# Reshaping a minibinder for a mite ACB domain

The surface this binder covers is formed by helices and neighboring loops, with aromatic and aliphatic side chains set among lysines and arginines. It belongs to an ACB domain-containing protein from Dermanyssoidea. All structures and binding outcomes here come from computation, not measurement.

Target sequence: MSGEISIEDQFDAAVQIIRRLPKNGSFRPPYTLQLAFYSYYKQATVGPCRGSRPHFFDVVARAKFESWNALGSMDKVTAMKKYVNEFVDTVKKLRQSATPEEIMLALTYAEPKHIALFMPLFADCDLPPELNNAIFKNC

Starting binder, 68 residues: MTPAEREEILIRQVRRLARREGISPALAERYIRTVREHPEMTEDEGYEYLKQIVLSLQVTGEILNFDN

Here is the predicted structure of the unmutated complex.
């Protein structure tokens, strides 16, 4: 079976791209977007939320639980698609608001194999030289 | 849990957030005053109040921790 990019591969790549971003860098998503990525990630990797609701004073843990629990019985493949769609939408919005230098810096943290799965999204970006060399040749 | 115990827990969490996130003492006292003025606040309402404080501060990073 030749060349078809699976949703699992796209999901894994999107997760790794986000995971490698510096926590104190220029990418500062709103809290609600962070909860969305978290909930889709947990649904995709673990499945439906289980366990006890965190105590009311454990705010971050409870917000994570509520966001994940709200997905209900969403199946893993659907959660992967939603994660990837949210990632794509986020990159599109960043492309509109961030400077080329900010985008280039963020891309330095990514592995070439992960960016390659999303190349249409980055087609007109100035890529870091090592990343460009590793990806080039749509051979 | 008694209302007094719940109020004490909420005030403690506001103070913890203020230290961790650098909320000014004046703003922290306004949040604490609101908690004291609403002893009827349920656990769920207290959670929603604290959550609004966290959201207003845009506390980032911790939620991207996928270990939980």
């Amino acid at each position: 079976m030749s060349g078809e990019i699976s949703i699992e591969d796209q999901f894994d790549a999107a997760v790794q791209i986000i995971r490698r971003l510096p926590k104190n860098g220029s990418f500062r998503p709103p809290y609600t977007l962070q909860l969305a990525f978290y909930s889709y990630y947990k649904q995709a990797t673990v499945g439906p939320c289980r366990g006890s609701r965190p105590h009311f004073f454990d705010v971050v843990a409870r917000a994570k639980f509520e966001s994940w629990n709200a997905l209900g019985s969403m199946d893993k493949v659907t959660a992967m698609k939603k994660y990837v769609n949210e990632f794509v939408d986020t990159v599109k919005k960043l492309r509109q608001s961030a400077t080329p230098e900010e985008i280039m810096l963020a891309l330095t943290y990514a592995e070439p194999k992960h960016i390659a799965l999303f190349m249409p999204l980055f087609a007109d970006c100035d890529l870091p030289p090592e990343l460009n060399n590793a990806i080039f040749k749509n051979c | 849990m008694t209302p007094a115990e719940r109020e004490e827990i909420l005030i403690r969490q506001v103070r913890r957030l203020a230290r961790r996130e650098g909320i000014s003492p004046a703003l922290a006292e306004r949040y604490i005053r609101t908690v004291r003025e609403h002893p009827e606040m349920t656990e769920d309402e207290g959670y929603e109040y604290l959550k609004q404080i966290v959201l207003s501060l845009q506390v980032t990073g911790e939620i991207l921790n996928f270990d939980n």

Each step makes substitutions in the parent, the best binder so far, and is judged against it.

## Glutamate at 3

Q: Pro3, in the binder's first helix, has no steady target contact. What does glutamate in its place do?

A: The variant ranks worse and cannot be placed reliably on the target. Contacts do not explain this, and the parent stays.

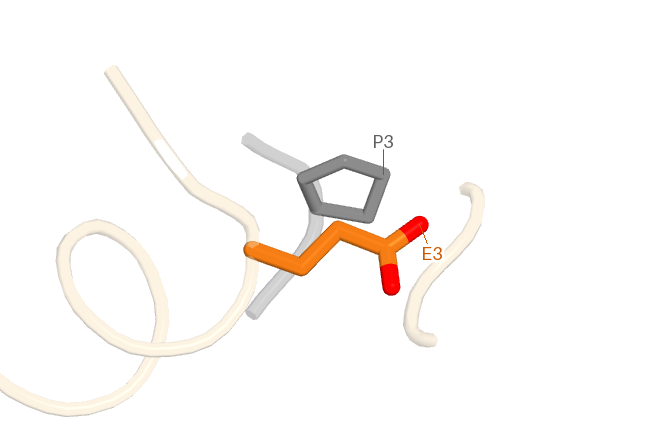
Glutamate in place of Pro3, with no target residue near enough to draw; close-ups show old side chains gray, new ones orange and target residues blue. Each close-up shows one of several predicted models, with close polar atoms joined by dashes; the discussion ignores those that don't recur across predictions.

## Serine at 42, isoleucine at 54

Q: Loop residue Thr42 makes no lasting contact, while Val54, in the third helix, touches target Val59. What about serine in place of Thr42 and isoleucine in place of Val54?

A: Predicted affinity is higher, and both carry forward. Ile54 keeps the contact, binder Leu55 gains target Val59 and Val60, and binder Gln13 hydrogen-bonds to the backbone of target Phe57, though some first-helix packing goes. The larger hydrophobic side chain may fit better, but neither substitution is tested alone.

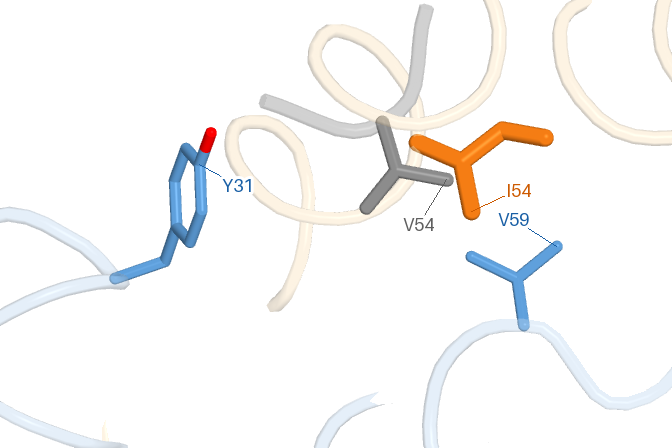
Isoleucine in place of Val54, with target Tyr31 and Val59.

## Tyrosine at 43, phenylalanine at 60

Q: Glu43 has no steady contact; loop residue Thr60 touches target Pro29 and hydrogen-bonds to the backbone of target Phe27. How do tyrosine in place of Glu43 and phenylalanine in place of Thr60 fare?

A: The pair ranks far worse and is dropped. With the binding geometry uncertain, contacts offer no explanation.

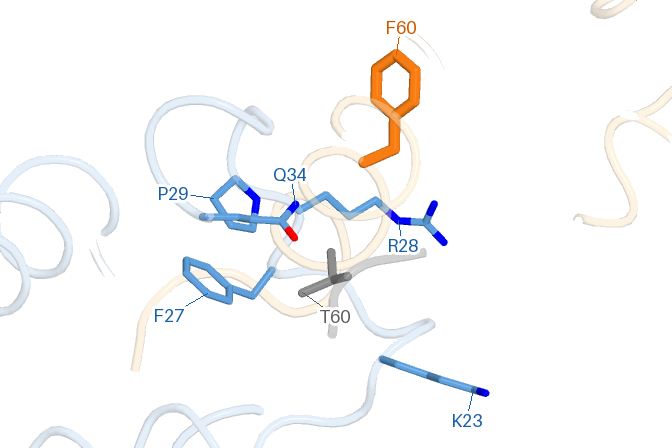
Phenylalanine in place of Thr60, overlaid on the parent's pose near target Phe27 and Pro29.

## Phenylalanine at 6, aspartate at 63

Q: First-helix Arg6 rests against target Phe56, and loop residue Ile63 against target Tyr31, Gln34 and Leu35. What follows from phenylalanine in place of Arg6 and aspartate in place of Ile63?

A: This is a poorer predicted binder, with no dependable placement. A charge may suit Ile63's largely hydrophobic site badly.

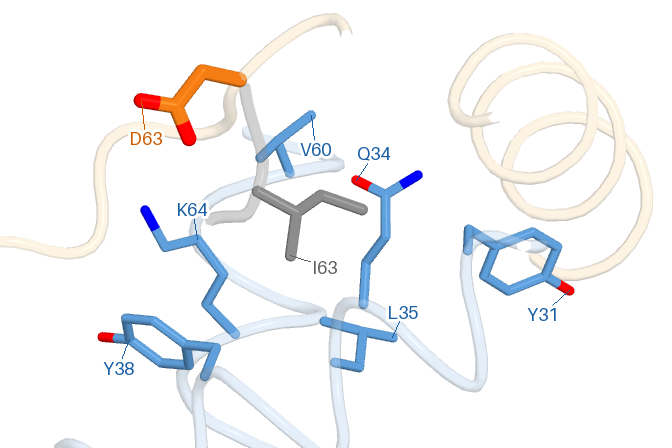
Aspartate in place of Ile63, with target Tyr31, Gln34 and Leu35.

## Phenylalanine at 58, threonine at 63, methionine at 66

Q: In the binder's tail, Gln58 touches target Val60, Ile63 occupies the same site, and Phe66 meets target Val15, Tyr38 and Tyr41. What about phenylalanine in place of Gln58, threonine in place of Ile63 and methionine in place of Phe66?

A: Predicted affinity is much lower, and the pose is unresolved. Losing hydrophobic bulk at 63 and a ring at 66 could both contribute.

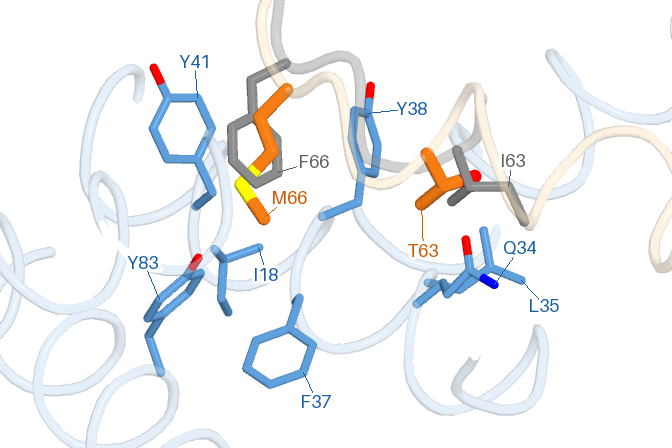
Threonine in place of Ile63 and methionine in place of Phe66, with target Leu35, Tyr38 and Tyr41.

## Glutamate at 6, tyrosine at 63

Q: Arg6 still touches target Phe56, and Ile63 the target's Tyr31 helix. Does glutamate in place of Arg6, with tyrosine in place of Ile63, help or hurt?

A: It is expected to hurt, and no trustworthy pose emerges. Tyrosine may be the wrong shape, or glutamate a poor neighbor for an aromatic ring.

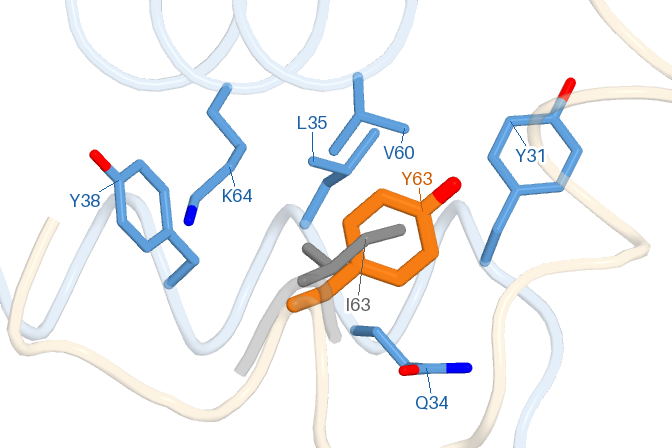
Tyrosine in place of Ile63, with target Tyr31, Gln34 and Leu35.

## Aspartate at 55, leucine at 60

Q: Third-helix Leu55 contacts target Tyr31, Val59, Val60 and Ala63, while Thr60 lies by target Phe27 and Pro29. What of aspartate in place of Leu55 and leucine in place of Thr60?

A: The design ranks far worse and finds no convincing placement. Burying a carboxylate among hydrophobic groups is a plausible cost.

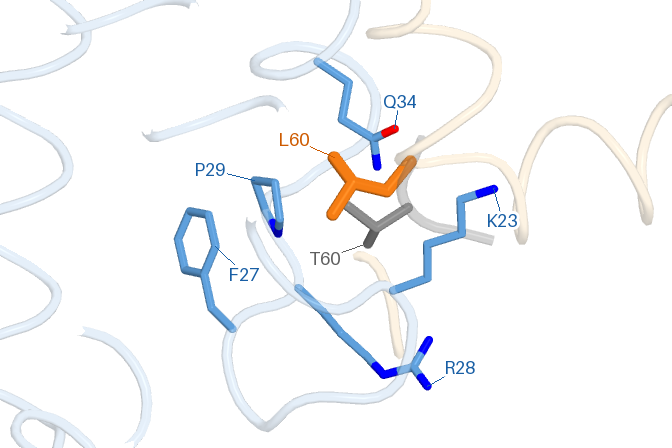
Leucine in place of Thr60, with target Phe27 and Pro29.

## Methionine at 6, phenylalanine at 60

Q: With Arg6 on target Phe56 and Thr60 hydrogen-bonded to target Phe27, what do methionine in place of Arg6 and phenylalanine in place of Thr60 bring?

A: A better predicted binder, which becomes the parent. Met6 keeps the contact, Phe60 spreads over target Leu21, Lys23, Phe27 and Pro29, and binder Leu64 gains target Tyr38. Broader packing may repay the lost hydrogen bond, but Phe60 also appears in the poorer third step, so its benefit, if any, seems to depend on context.

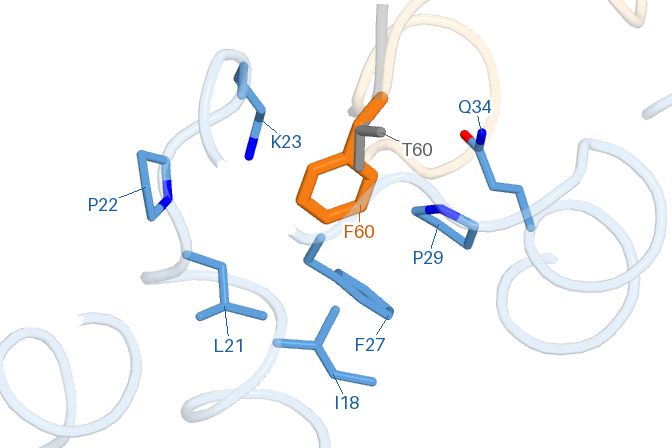
Phenylalanine in place of Thr60, with target Leu21, Lys23, Phe27 and Pro29.

## Lysine at 63, leucine at 66

Q: Ile63 now adds a backbone hydrogen bond to target Lys64, and Phe66 touches target Val15, Arg19 and Tyr41. What about lysine in place of Ile63 and leucine in place of Phe66?

A: Predicted affinity is far lower. The pose shifts: Lys63 moves to target Lys23, Leu66 meets target Gln34 and Tyr38, and Phe60 loses much of its packing. The original side chains probably hold the tail in register.

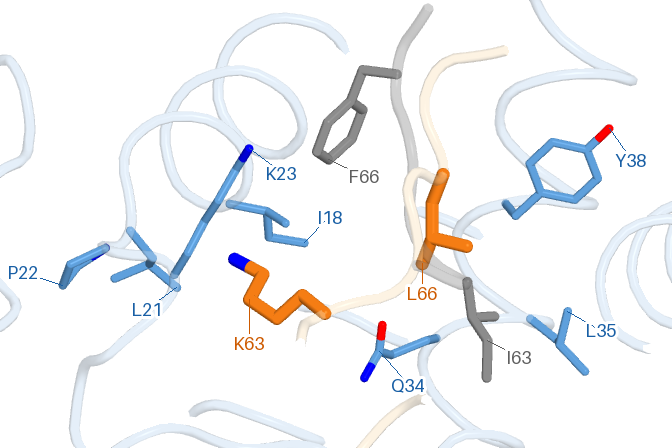
Lysine in place of Ile63 and leucine in place of Phe66, with the parent overlaid on the new pose near target Lys23, Gln34 and Tyr38.

## Threonine at 59, glutamine at 63

Q: Binder Val59 only grazes target Gln34, which Ile63 also contacts. How do threonine in place of Val59 and glutamine in place of Ile63 compare?

A: They are expected to hurt greatly, leaving the pose uncertain. Again, a polar side chain may fail to replace isoleucine's packing.

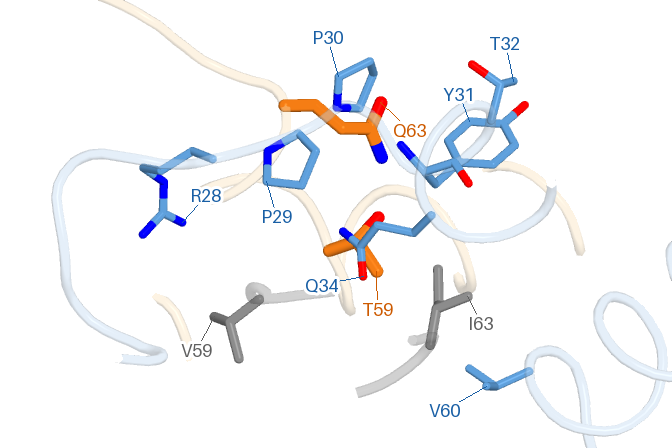
Threonine in place of Val59 and glutamine in place of Ile63, overlaid on the parent's pose near target Tyr31 and Gln34.

## Proline at 59

Q: Given that faint loop contact with target Gln34, what does proline in place of Val59 do alone?

A: It ranks better and is kept. Pro59 has no steady contact, binder Phe60 trades target Phe27 for Pro22, and binder Leu64 leaves target Tyr38. Proline restricts the backbone, so it may favor the loop's bound shape.

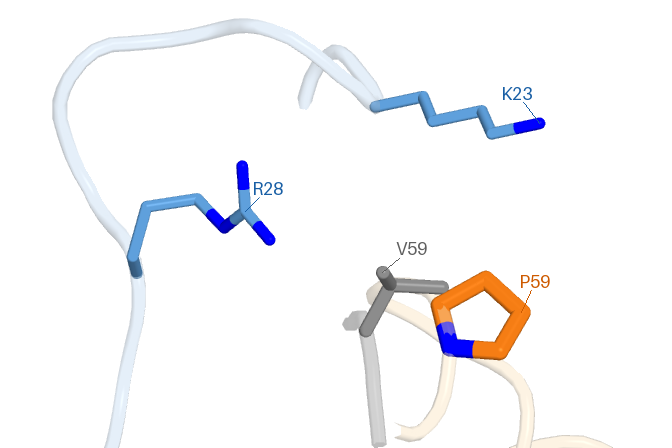
Proline in place of Val59, with target Lys23 and Arg28.

## Lysine at 54, glycine at 66

Q: Ile54 touches target Val59, and Phe66 lies against target Arg19, Tyr38 and Tyr41. What about lysine in place of Ile54 and glycine in place of Phe66?

A: The result is a much poorer predicted binder. Lys54 reaches target Val59 and Val60, but Gly66 merely brushes the tyrosines, and Gln13 loses its hydrogen bond. Removing the ring likely leaves a gap.

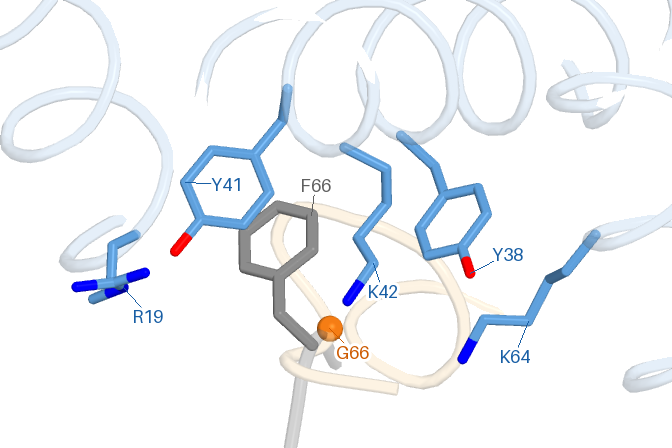
Glycine in place of Phe66, with target Arg19, Tyr38 and Tyr41.

## Phenylalanine at 52, alanine at 56

Q: In the third helix, Gln52 contacts target Tyr31 and Ser56 skims it. How do phenylalanine in place of Gln52 and alanine in place of Ser56 fare?

A: Predicted affinity is lower. Both lie against that tyrosine, while binder Phe66 loses target Arg19. Added hydrophobicity brings no gain here, for unclear reasons.

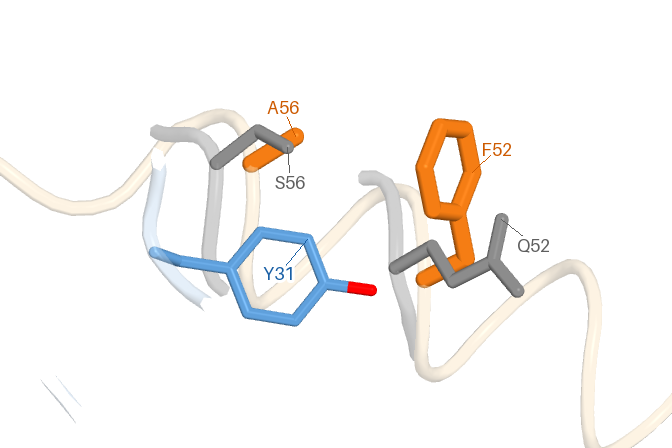
Phenylalanine in place of Gln52 and alanine in place of Ser56, with target Tyr31.

## Tyrosine at 10, valine at 13

Q: First-helix Leu10 touches target Phe56, and Gln13 hydrogen-bonds to the backbone of target Phe57. What follows from tyrosine in place of Leu10 and valine in place of Gln13?

A: The variant ranks far worse. Tyr10 touches target Phe56 and Val59 and hydrogen-bonds to the former's backbone, but Val13 loses contact, and binder Ile9 leaves target Phe56. The new bond apparently cannot offset these losses.

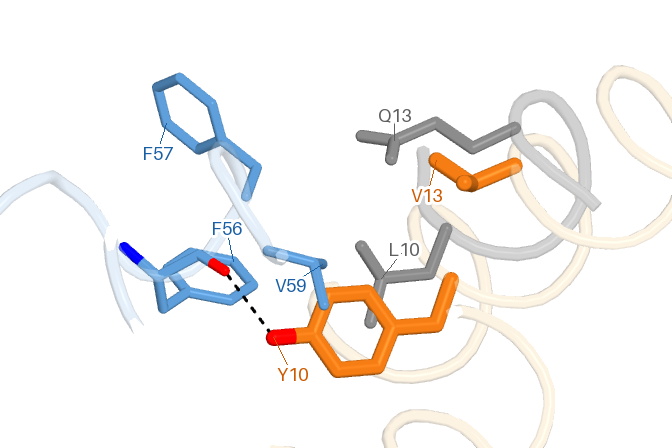
Tyrosine in place of Leu10 and valine in place of Gln13, with target Phe56, Phe57 and Val59.

## Valine at 10, glutamates at 49 and 52

Q: Leu10 meets target Phe56, Gln52 meets target Tyr31, and Tyr49 has no steady partner. What about valine in place of Leu10 and glutamate in place of both Tyr49 and Gln52?

A: These are expected to hurt badly. Val10 touches target Phe56 and Phe57, Glu52 hydrogen-bonds to target Tyr31, and binder Asp44 forms a salt bridge with target Arg62. Yet binder Met1 and Ile9 leave target Phe56 and Gln13 loses its bond, suggesting that the first helix's grip matters more.

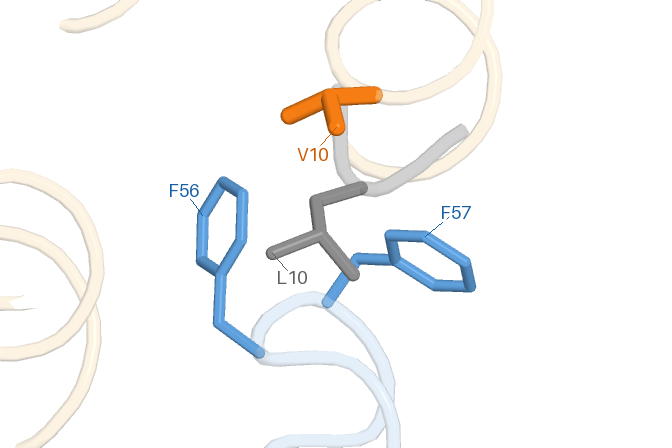
Valine in place of Leu10, with the parent overlaid on the new pose near target Phe56 and Phe57.

## Glutamate at 15, tyrosine at 43, alanine at 51

Q: Arg15 and Glu43 lack steady contacts, while third-helix Lys51 touches target Val59. What do glutamate in place of Arg15, tyrosine in place of Glu43 and alanine in place of Lys51 do?

A: Predicted affinity is higher, and all three are kept. Glu15 stays clear of the target, Tyr43 grazes target Phe56, and Ala51 only brushes target Val59. These contacts explain little; less positive charge might suit this lysine- and arginine-bearing surface.

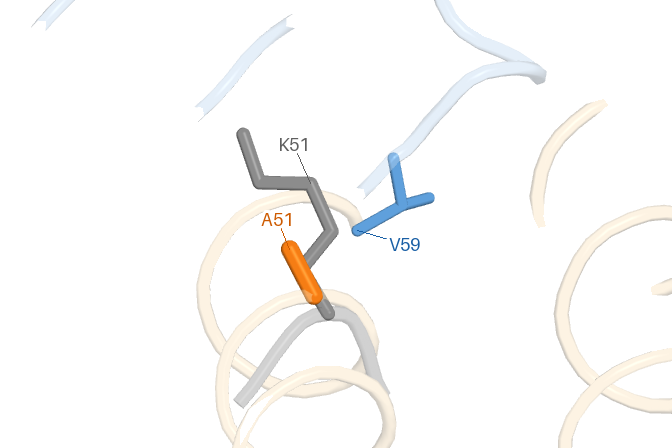
Alanine in place of Lys51, with target Val59.

## The resulting design

The best design carries Met6, Glu15, Ser42, Tyr43, Ala51, Ile54, Pro59 and Phe60. It ranks far better than the start, with a confidently predicted interface.

Final sequence: MTPAEMEEILIRQVERLARREGISPALAERYIRTVREHPEMSYDEGYEYLAQIILSLQPFGEILNFDN

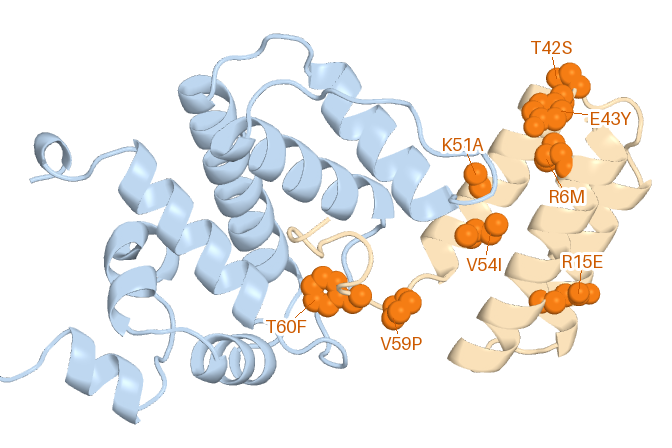
The final complex, with the target pale blue, the binder pale orange and side chains that differ from the start as orange spheres.

## What this target wants

The predictions favor hydrophobic cover for target Phe56, supplied by binder Met1, Met6, Ile9, Leu10 and Tyr47, alongside Gln13's hydrogen bond to the backbone of target Phe57. They favor aliphatic side chains at binder 54 and 55, against target Val59 and its neighbors.

In the tail, they favor proline at 59, isoleucine at 63 against target Tyr31, Gln34 and Leu35, and phenylalanine at 66 against target Tyr38 and Tyr41. Phenylalanine at 60, beside target Leu21, Pro22 and Pro29, works in the final context.

They suggest avoiding charge at binder 54 and 55, polar or charged replacements at 63, loss of the ring at 66, and new polar contacts gained at the expense of first-helix packing. Only Pro59 earns its place alone; the other preferences are inferred from contacts and combined substitutions.